# A minibinder against a Hint domain protein

Our target is a Hedgehog/Intein (Hint) domain-containing protein from the Paracoccaceae, and the sequence may represent just one of its domains.

Target sequence: MFMQDISRTSLHTAVAAPAAHAKTAPQTRLFSGLTAGTLVETATGWRGVETLRSGDRVQSFDGGLRQVVGLDRGWLLPGEAALLLVPGGAFDNCTDLTLAPDQHLLIDTEGDAELPDDAMALIPAAALVGFRGTSRLTKHQPVELITPLFADVEAIWTNSGTLLHCPAIKHGAGRLPQGDDFTRLDLTAARALLRRLDSRNSPLPAALRFA

The site combines strands and loops. It offers aromatic side chains, including Trp46, Phe61 and Trp157, and many acidic ones, including Glu41, Asp62, Asp92, Asp108 and Glu110.

We begin with a minibinder of 65 residues: MKYGKRPSVKFIHKDTGEEIIINLPPLPPTPNLTLTELGLKNIKKVVRHFLKKHGKNYEIFYKID

In silico complex, binder last:
């Protein structure tokens, strides 16, 4: 759904391939969804997001088990976009977390001077690159993206502590998050937020040693 | 790979006595934080969000374990 095949231009009828779109205004194609292998907490324990089916109950941020009412499944093909590799611990995740660039996550804004009235903000995963060891990752094989759909917009716990946005079924996958509960920041504002939070020496200790 | 108990937060409305309980996922340790530290961090997020959404007229109780 959210994956528009920009290479679909027929060379039999057109002189310019859609791959030369130059990203003039990337409002039409978003790469979002949870990568296969992302752990989500369900009524039966932590499971890979790729194992979810409609009817499964997933633990949401605001305290309820919420029923998955639909799923959008798609693929990120090699060369379409870089993924983000979030090292374990960087954003409260227990293990490395791979994110599609337009997947949004909740960031705690406590103490931020620019967002004094917000508890949390929604930011795109692309903003994370260069923060807390997060790097770009290009896969040579397709990566499955799974978007659980709920009756209402939800944020769900993934990989122990990283909160990821999931849309309401009526909105569908592949759209920018909408919701009155959280301010959504664009890429520029999201990176500015992360710079402010990290410059205040956010208490993210060095990697823990297990002994 | 053993997970600790599930953290939870209880909100009790000071005027009506209404109780709301929010359960959080059971926690493995992260490379950076102990179970207690991660649990408290997650509880704080839930509390801050709840109070912004519902107002501050609640008594708040939590457990990590």
């Amino acid at each position: 759904m959210f994956m528009q095949d920009i290479s679909r231009t027929s060379l039999h009828t057109a002189v310019a391939a859609p791959a030369a779109h130059a990203k003039t205004a990337p409002q039409t194609r978003l790469f979002s969804g949870l990568t296969a292998g992302t752990l989500v907490e369900t009524a039966t324990g932590w499971r890979g997001v790729e194992t979810l089916r409609s009817g499964d109950r997933v633990q949401s941020f605001d305290g309820g088990l919420r029923q998955v009412v639909g799923l959008d499944r798609g693929w990120l093909l090699p060369g379409e976009a870089a993924l983000l590799l979030v090292p374990g611990g960087a954003f409260d995740n227990c293990t490395d977390l791979t994110l599609a660039p337009d997947q949004h996550l909740l960031i705690d804004t406590e103490g931020d001077a620019e967002l004094p009235d917000d508890a949390m903000a929604l930011i795109p995963a692309a903003a994370l690159v260069g923060f807390r060891g997060t790097s770009r990752l290009t896969k040579h094989q397709p990566v499955e993206l799974i978007t659980p759909l709920f009756a209402d917009v939800e944020a769900i716990w993934t990989n122990s502590g990283t909160l990821l946005h999931c849309p309401a079924i009526k909105h569908g996958a592949g759209r920018l998050p909408q919701g009155d509960d959280f301010t959504r920041l664009d890429l520029t504002a999201a990176r500015a937020l992360l710079r402010r939070l990290d410059s205040r020496n956010s208490p993210l200790p060095a990697a823990l040693r297990f002994a | 790979m053993k997970y600790g108990k599930r953290p939870s937060v209880k909100f009790i409305h000071k005027d009506t006595g209404e109780e709301i309980i929010i359960n959080l996922p059971p926690l493995p340790p992260t490379p950076n934080l102990t179970l207690t530290e991660l649990g408290l961090k997650n509880i704080k997020k839930v509390v801050r969000h709840f109070l912004k959404k519902h107002g501050k007229n609640y008594e708040i109780f939590y457990k990590i374990d």

The binder lays a proline-rich loop across the target's Trp46 and Cys94, and sets its helix against Phe61 and the surrounding acids. All structures and binding outcomes here come from a predictive model, with nothing measured in the laboratory. We compare each mutant with the reference, meaning the best design so far.

## Arg6 to Asn and Pro31 to Ile

Our first mutant, Arg6 to Asn with Pro31 to Ile, is a poorer predicted binder. The binder's Arg6 forms a salt bridge with the target's Glu41, which the short, neutral asparagine cannot replace. Pro31 rests against the target's Gly88, whereas isoleucine only grazes Cys94 and Thr95. The cost could come from lost charge pairing, a looser loop, or both.

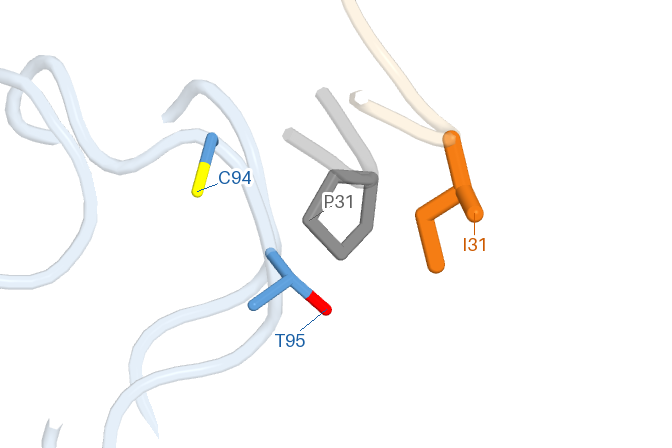
Pro31 to Ile near Cys94 and Thr95, with the old binder laid onto the new pose, the old side chain gray, the new one orange and target residues blue. Each close-up shows one of several predicted models, with close polar atoms joined by dashes; a bond that most other predictions lack is treated as absent in the text.

## Arg6 to His and His49 to Trp

Combining Arg6 to His with His49 to Trp is predicted to be damaging. Again the bridge to the target's Glu41 disappears. On the helix, tryptophan keeps histidine's contacts with the target's Phe61, Asp181 and Phe182 and adds Ala119, but the binder's Lys45 stops packing against the target's Asp108. Whatever the larger ring offers, the pair loses ground.

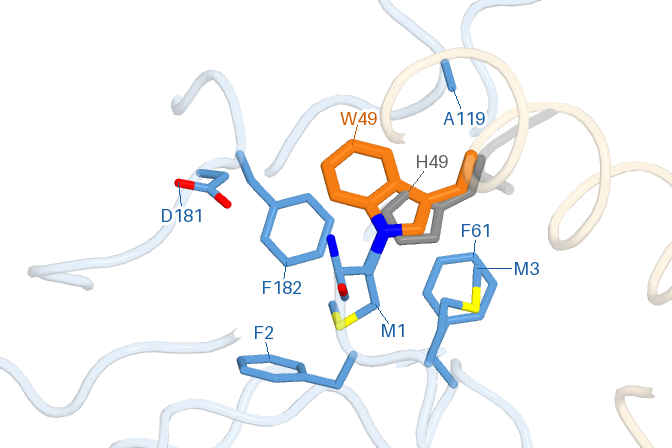
His49 to Trp with the target's Phe61, Ala119, Asp181 and Phe182.

## Leu27 to Arg and Lys53 to Arg

With Leu27 to Arg and Lys53 to Arg, the design is less likely to bind, by the model. Arg27 reaches the target's Ser160, where leucine had no lasting partner, and Arg53 keeps lysine's bridge to Asp181 while adding one to Asp62. The binder's Val46 does lose the target's Trp157, but the contacts give no clear explanation for the decline.

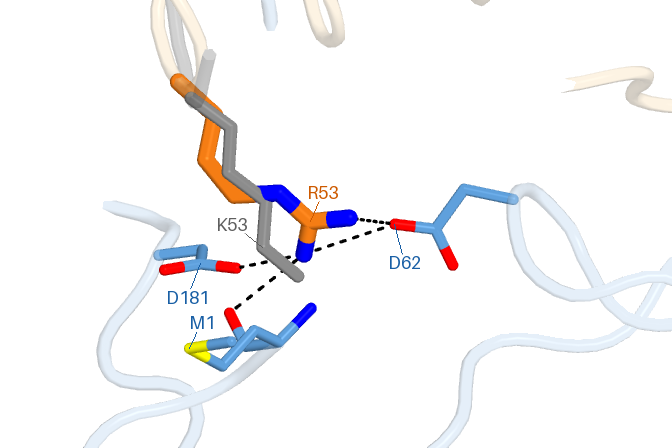
Lys53 to Arg with the target's Asp62 and Asp181.

## Pro26 to Leu and Leu38 to Ile

Pro26 to Leu together with Leu38 to Ile gives a better predicted binder. In the loop, Pro26 touches the target's Glu41 and makes a backbone hydrogen bond to Trp46; leucine makes backbone bonds to both. Unlike proline, it has an amide hydrogen to donate, which may help.

In the helix, residue 38 trades the target's Asp92 for Cys94, a more natural neighbour for a hydrocarbon side chain. The binder's Asn42 and Arg48 also gain hydrogen bonds to the target backbone at Ser160 and Asp117, respectively. We cannot divide the credit, and both substitutions go forward in the new reference.

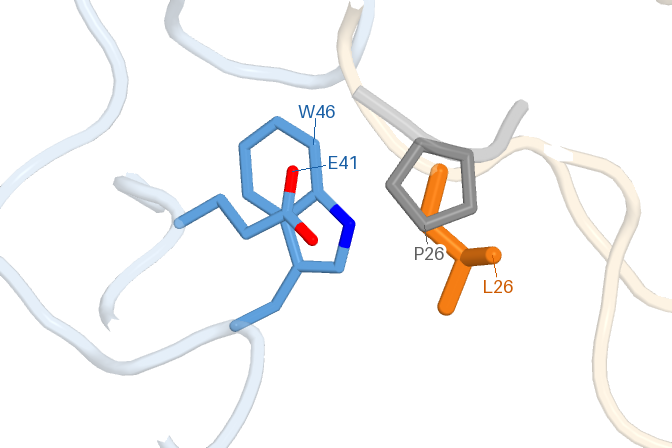
Pro26 to Leu with the target's Glu41 and Trp46.

## Lys45 to His and Lys53 to Tyr

Next come Lys45 to His and Lys53 to Tyr, and the mutant is a far poorer predicted binder. The binder's Lys45 lies along the target's Phe61, Asp108 and Met120 and pairs its charge with Asp92. Histidine keeps those neighbours but offers Asp92 an ordinary hydrogen bond. Lys53, which bridges to the target's Asp62 in this reference, gives way to a tyrosine bonded to the Asp181 backbone. Removing positive charge from so acidic a site is a plausible cause.

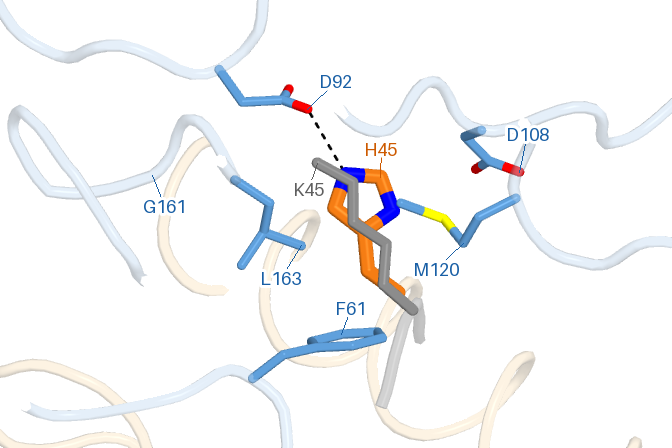
Lys45 to His among the target's Phe61, Asp92, Asp108 and Met120.

## Leu24 to Tyr and Lys44 to Arg

Leu24 to Tyr plus Lys44 to Arg is predicted to be severely damaging. The binder's Leu24 brushes the target's Gln59 and Trp157, while tyrosine finds no stable partner. Arginine preserves the bridge from position 44 to the target's Glu110 but loses lysine's packing against it, and the binder's Arg48 lets go of the target's Asp117 and Asp118. These seem modest changes for so large a fall.

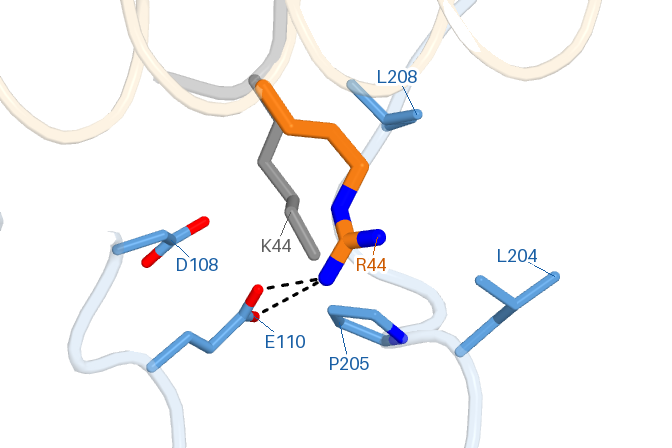
Lys44 to Arg near the target's Asp108 and Glu110.

## Leu24 to Phe and Tyr62 to Phe

The model makes Leu24 to Phe with Tyr62 to Phe much less likely to bind. Phe24 only skims the target's Glu41 and Gln59, giving up leucine's light touch on Trp157. Removing the hydroxyl from the binder's Tyr62, in a strand, ends a marginal contact with the target's Ala211. Such faint contacts do not account for the size of the loss.

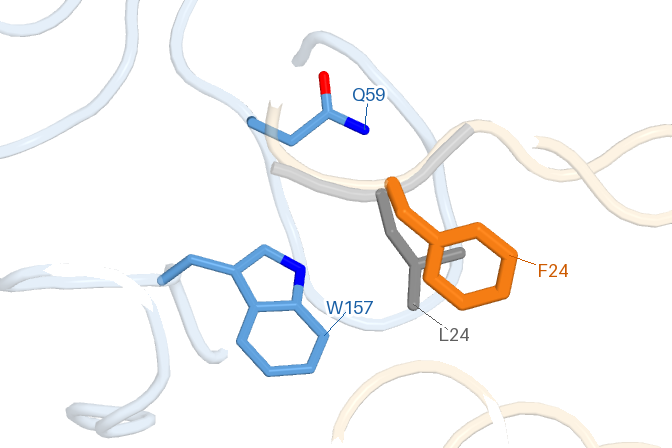
Leu24 to Phe with the target's Gln59 and Trp157.

## Leu24 to Ile and Leu26 to Met

The mutant carrying Leu24 to Ile and Leu26 to Met is a much poorer predicted binder. Ile24 has no persistent contact with the target. Met26 retains the backbone bond to the target's Trp46 but drops the one to Glu41, and the binder's Asn42 loses its bond to the target's Ser160. Methionine has an amide hydrogen too, so that alone cannot secure the Glu41 bond; side-chain shape may influence how the loop sits.

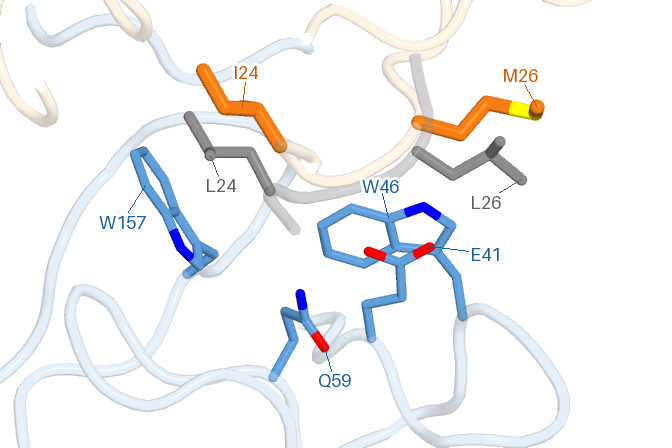
Leu26 to Met and Leu24 to Ile with the target's Glu41, Trp46, Gln59 and Trp157.

## Leu24 to Phe and Leu40 to Ile

Pairing Leu24 to Phe with Leu40 to Ile is predicted to be damaging. Phe24 again misses the target's Trp157 and just grazes Gln59. Helix position 40 makes no regular target contact with either side chain, yet the binder's Lys45 loses the target's Phe61, and Asn42 and Arg48 lose their bonds to the backbone at Ser160 and Asp117. The effect may be indirect, through the seating of the helix.

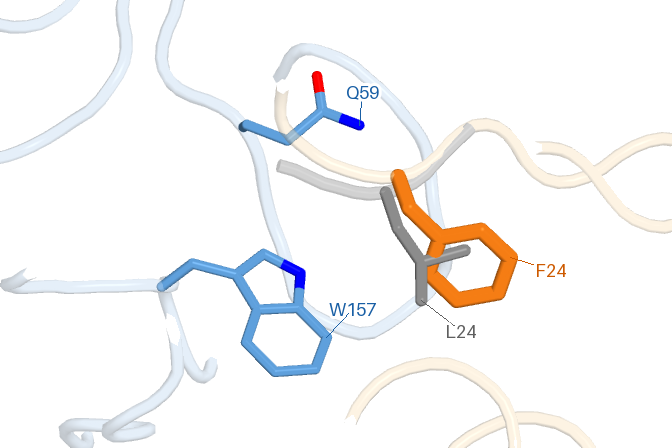
Leu24 to Phe beside the target's Gln59 and Trp157.

## Lys44 to Arg and Lys45 to Phe

Lys44 to Arg with Lys45 to Phe yields a poorer predicted binder. Arg44 holds the bridge to the target's Glu110 and reaches Pro205. Phe45 keeps the target's Phe61, Asp108 and Met120 and extends to Leu106, Ile107 and Leu163, but cannot form a salt bridge with Asp92. As with histidine here, the lost charge may matter, even though the ring finds more hydrophobic surface.

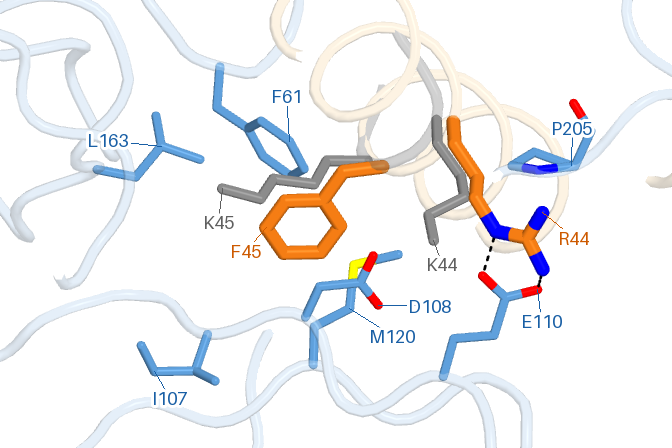
Lys45 to Phe and Lys44 to Arg among the target's Phe61, Asp108, Glu110, Met120 and Leu163.

## Arg6 to Leu and Leu35 to Phe

Now take Arg6 to Leu and Leu35 to Phe: by the model, this mutant is far less likely to bind. Leucine forfeits the bridge to the target's Glu41, and the pose shifts. Helix residue 35 has no settled target contact before or after, though its added bulk could disturb the binder itself. Each replacement of Arg6 has accompanied a decline, which suggests that its bridge is useful.

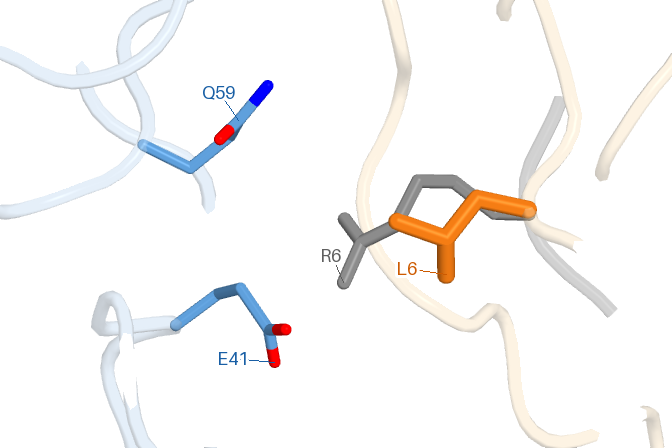
Arg6 to Leu with the target's Glu41 and Gln59.

## Leu24 to Lys and Val46 to Thr

Leu24 to Lys and Val46 to Thr are together predicted to be very damaging. Lys24 makes firmer contact than leucine, lying against the target's Trp157 and bonding to the Phe61 backbone. But where the binder's Val46 nestles against both aromatic rings, threonine hardly meets them. The two side chains are similar in shape, so the hydroxyl may be unwelcome on this hydrophobic patch.

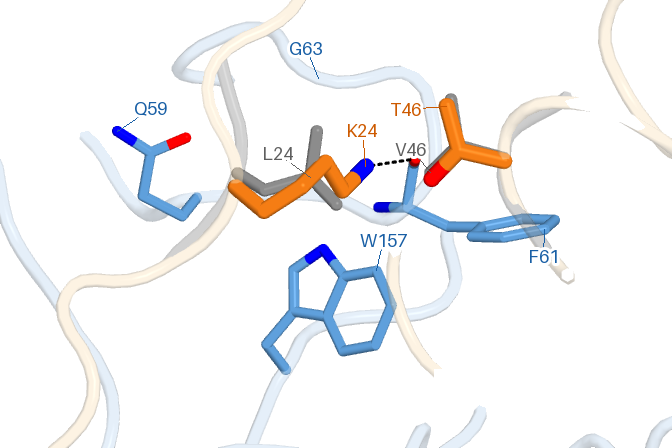
Leu24 to Lys and Val46 to Thr near the target's Gln59, Phe61 and Trp157.

## Asn23 to Ser and Val46 to Asp

With Asn23 to Ser and Val46 to Asp, we get a far poorer predicted binder. The model cannot place it reliably, so we have no new contacts to interpret. In the reference, Asn23 makes a backbone bond from its strand to the target's Gln59, something serine could in principle keep. Aspartate is the likelier problem, bringing negative charge to the target's Phe61 and Trp157 amid acidic neighbours.

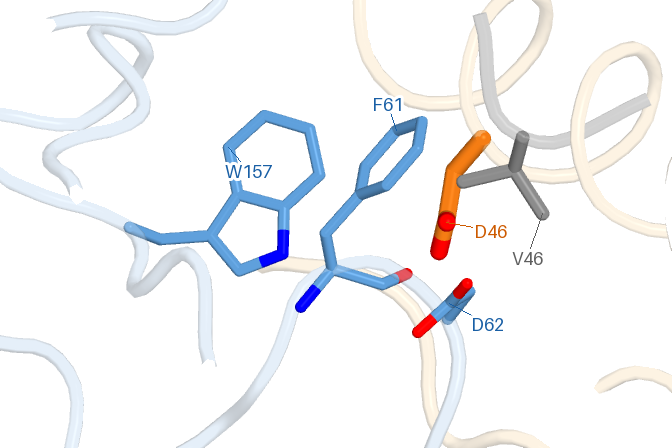
Val46 to Asp with the target's Phe61, Asp62 and Trp157.

## Ile38 to Trp and His49 to Ile

Ile38 to Trp alongside His49 to Ile is predicted to be tolerated, with little net change. Trp38 spreads from the target's Cys94 onto Asp92 and Asn93, while Ile49 keeps Phe61 and exchanges Phe182 for Met120. Meanwhile, the binder's Lys45 and Val46 both lose the target's Phe61. Gains and losses may cancel, and we keep the existing reference.

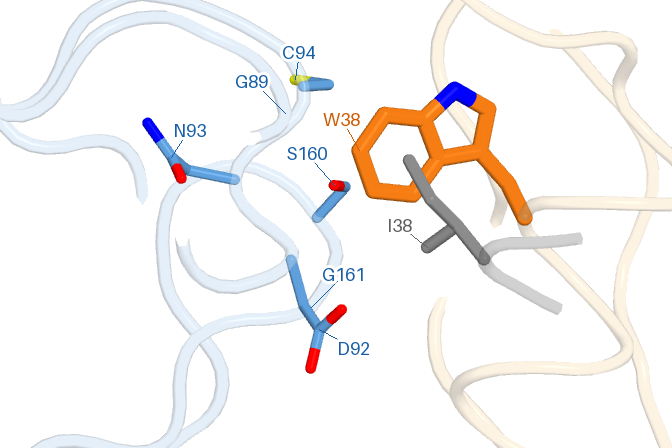
Ile38 to Trp with the target's Asp92, Asn93 and Cys94.

## Val46 to Ile and Arg48 to Lys

The mutant with Val46 to Ile and Arg48 to Lys is about as likely to bind as the reference, by the model. Isoleucine maintains contact with the target's Phe61 and Trp157, consistent with a preference for hydrocarbon here. Lys48 preserves the bridge to the target's Asp108 and touches Ala119, while giving up Glu110, Asp117 and Asp118. The charge may matter more than arginine's additional contacts. Neither substitution is carried forward.

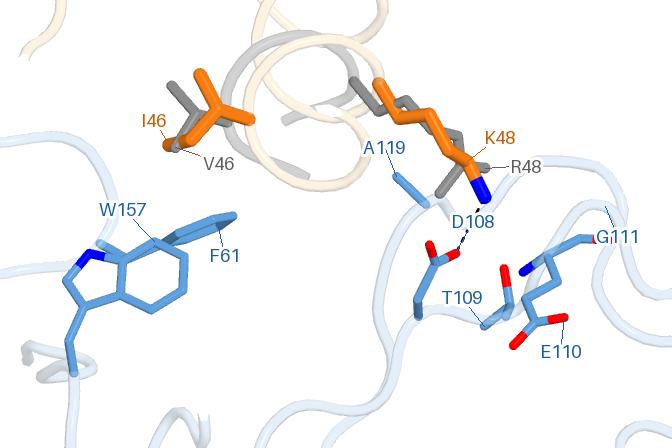
Arg48 to Lys and Val46 to Ile with the target's Phe61, Asp108, Glu110, Ala119 and Trp157.

## Pro28 to Phe and Ile60 to Val

Pro28 to Phe with Ile60 to Val is predicted to be advantageous. In the reference, the binder's Pro28 has no consistent partner, whereas phenylalanine settles against the target's Trp46, Cys94 and Ser160. Further along the loop, Thr30 and Pro31 regain the target's Cys94 and Gly88, respectively. Strand position 60 makes no sustained target contact in either form. The ring is thus the more obvious explanation, although it is never tested alone. Both substitutions are kept.

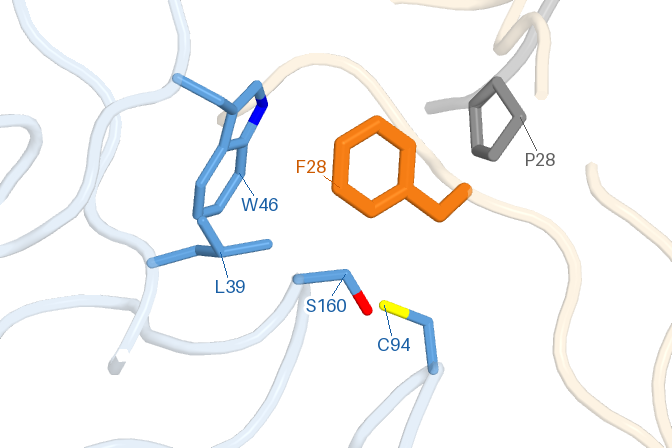
Pro28 to Phe with the target's Leu39, Trp46, Cys94 and Ser160.

## The resulting design

This last mutant is the best overall, carrying Pro26 to Leu, Pro28 to Phe, Leu38 to Ile and Ile60 to Val. It is a far better predicted binder than the starting design, and its interface is modelled with confidence.

Final sequence: MKYGKRPSVKFIHKDTGEEIIINLPLLFPTPNLTLTEIGLKNIKKVVRHFLKKHGKNYEVFYKID

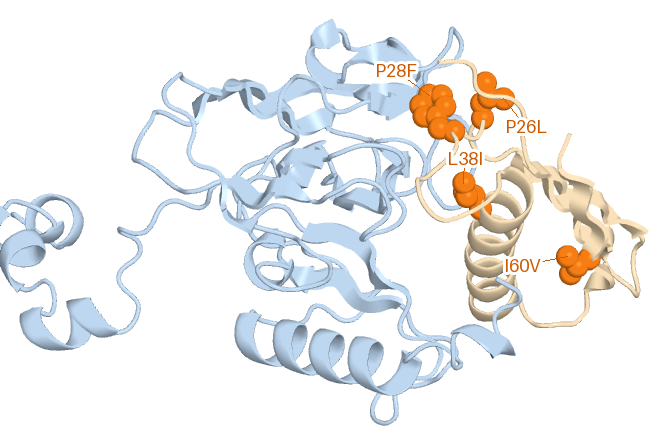
The whole final complex, with the target pale blue, the binder pale orange and side chains that differ from the start as orange spheres.

## What this target wants

Because the substitutions come in pairs, these preferences are inferences. In the binder's loop, the predictions favor Pro25 against the target's Trp46, Gln59 and Trp157, Leu26 bonding through its backbone to Glu41 and Trp46, and an aromatic ring at 28 against Trp46, Cys94 and Ser160. They also favor keeping the binder's Arg6 opposite the target's Glu41.

On the helix, they favor a small hydrophobic residue, valine or isoleucine, at 46 against the target's Phe61 and Trp157. Around it belong positive charges: the binder's Lys41 and Lys45 for the target's Asp92, Lys44 for Glu110, arginine or lysine at 48 for Asp108, and Lys53 for Asp62. Binder positions 38 and 49 appear to allow some variety.

The predictions argue against polar or acidic residues at binder position 46 and against neutralizing Arg6 or Lys45. They also counsel leaving the binder's Leu24 alone: its contacts are slight, yet every mutant that replaces it is a poorer predicted binder.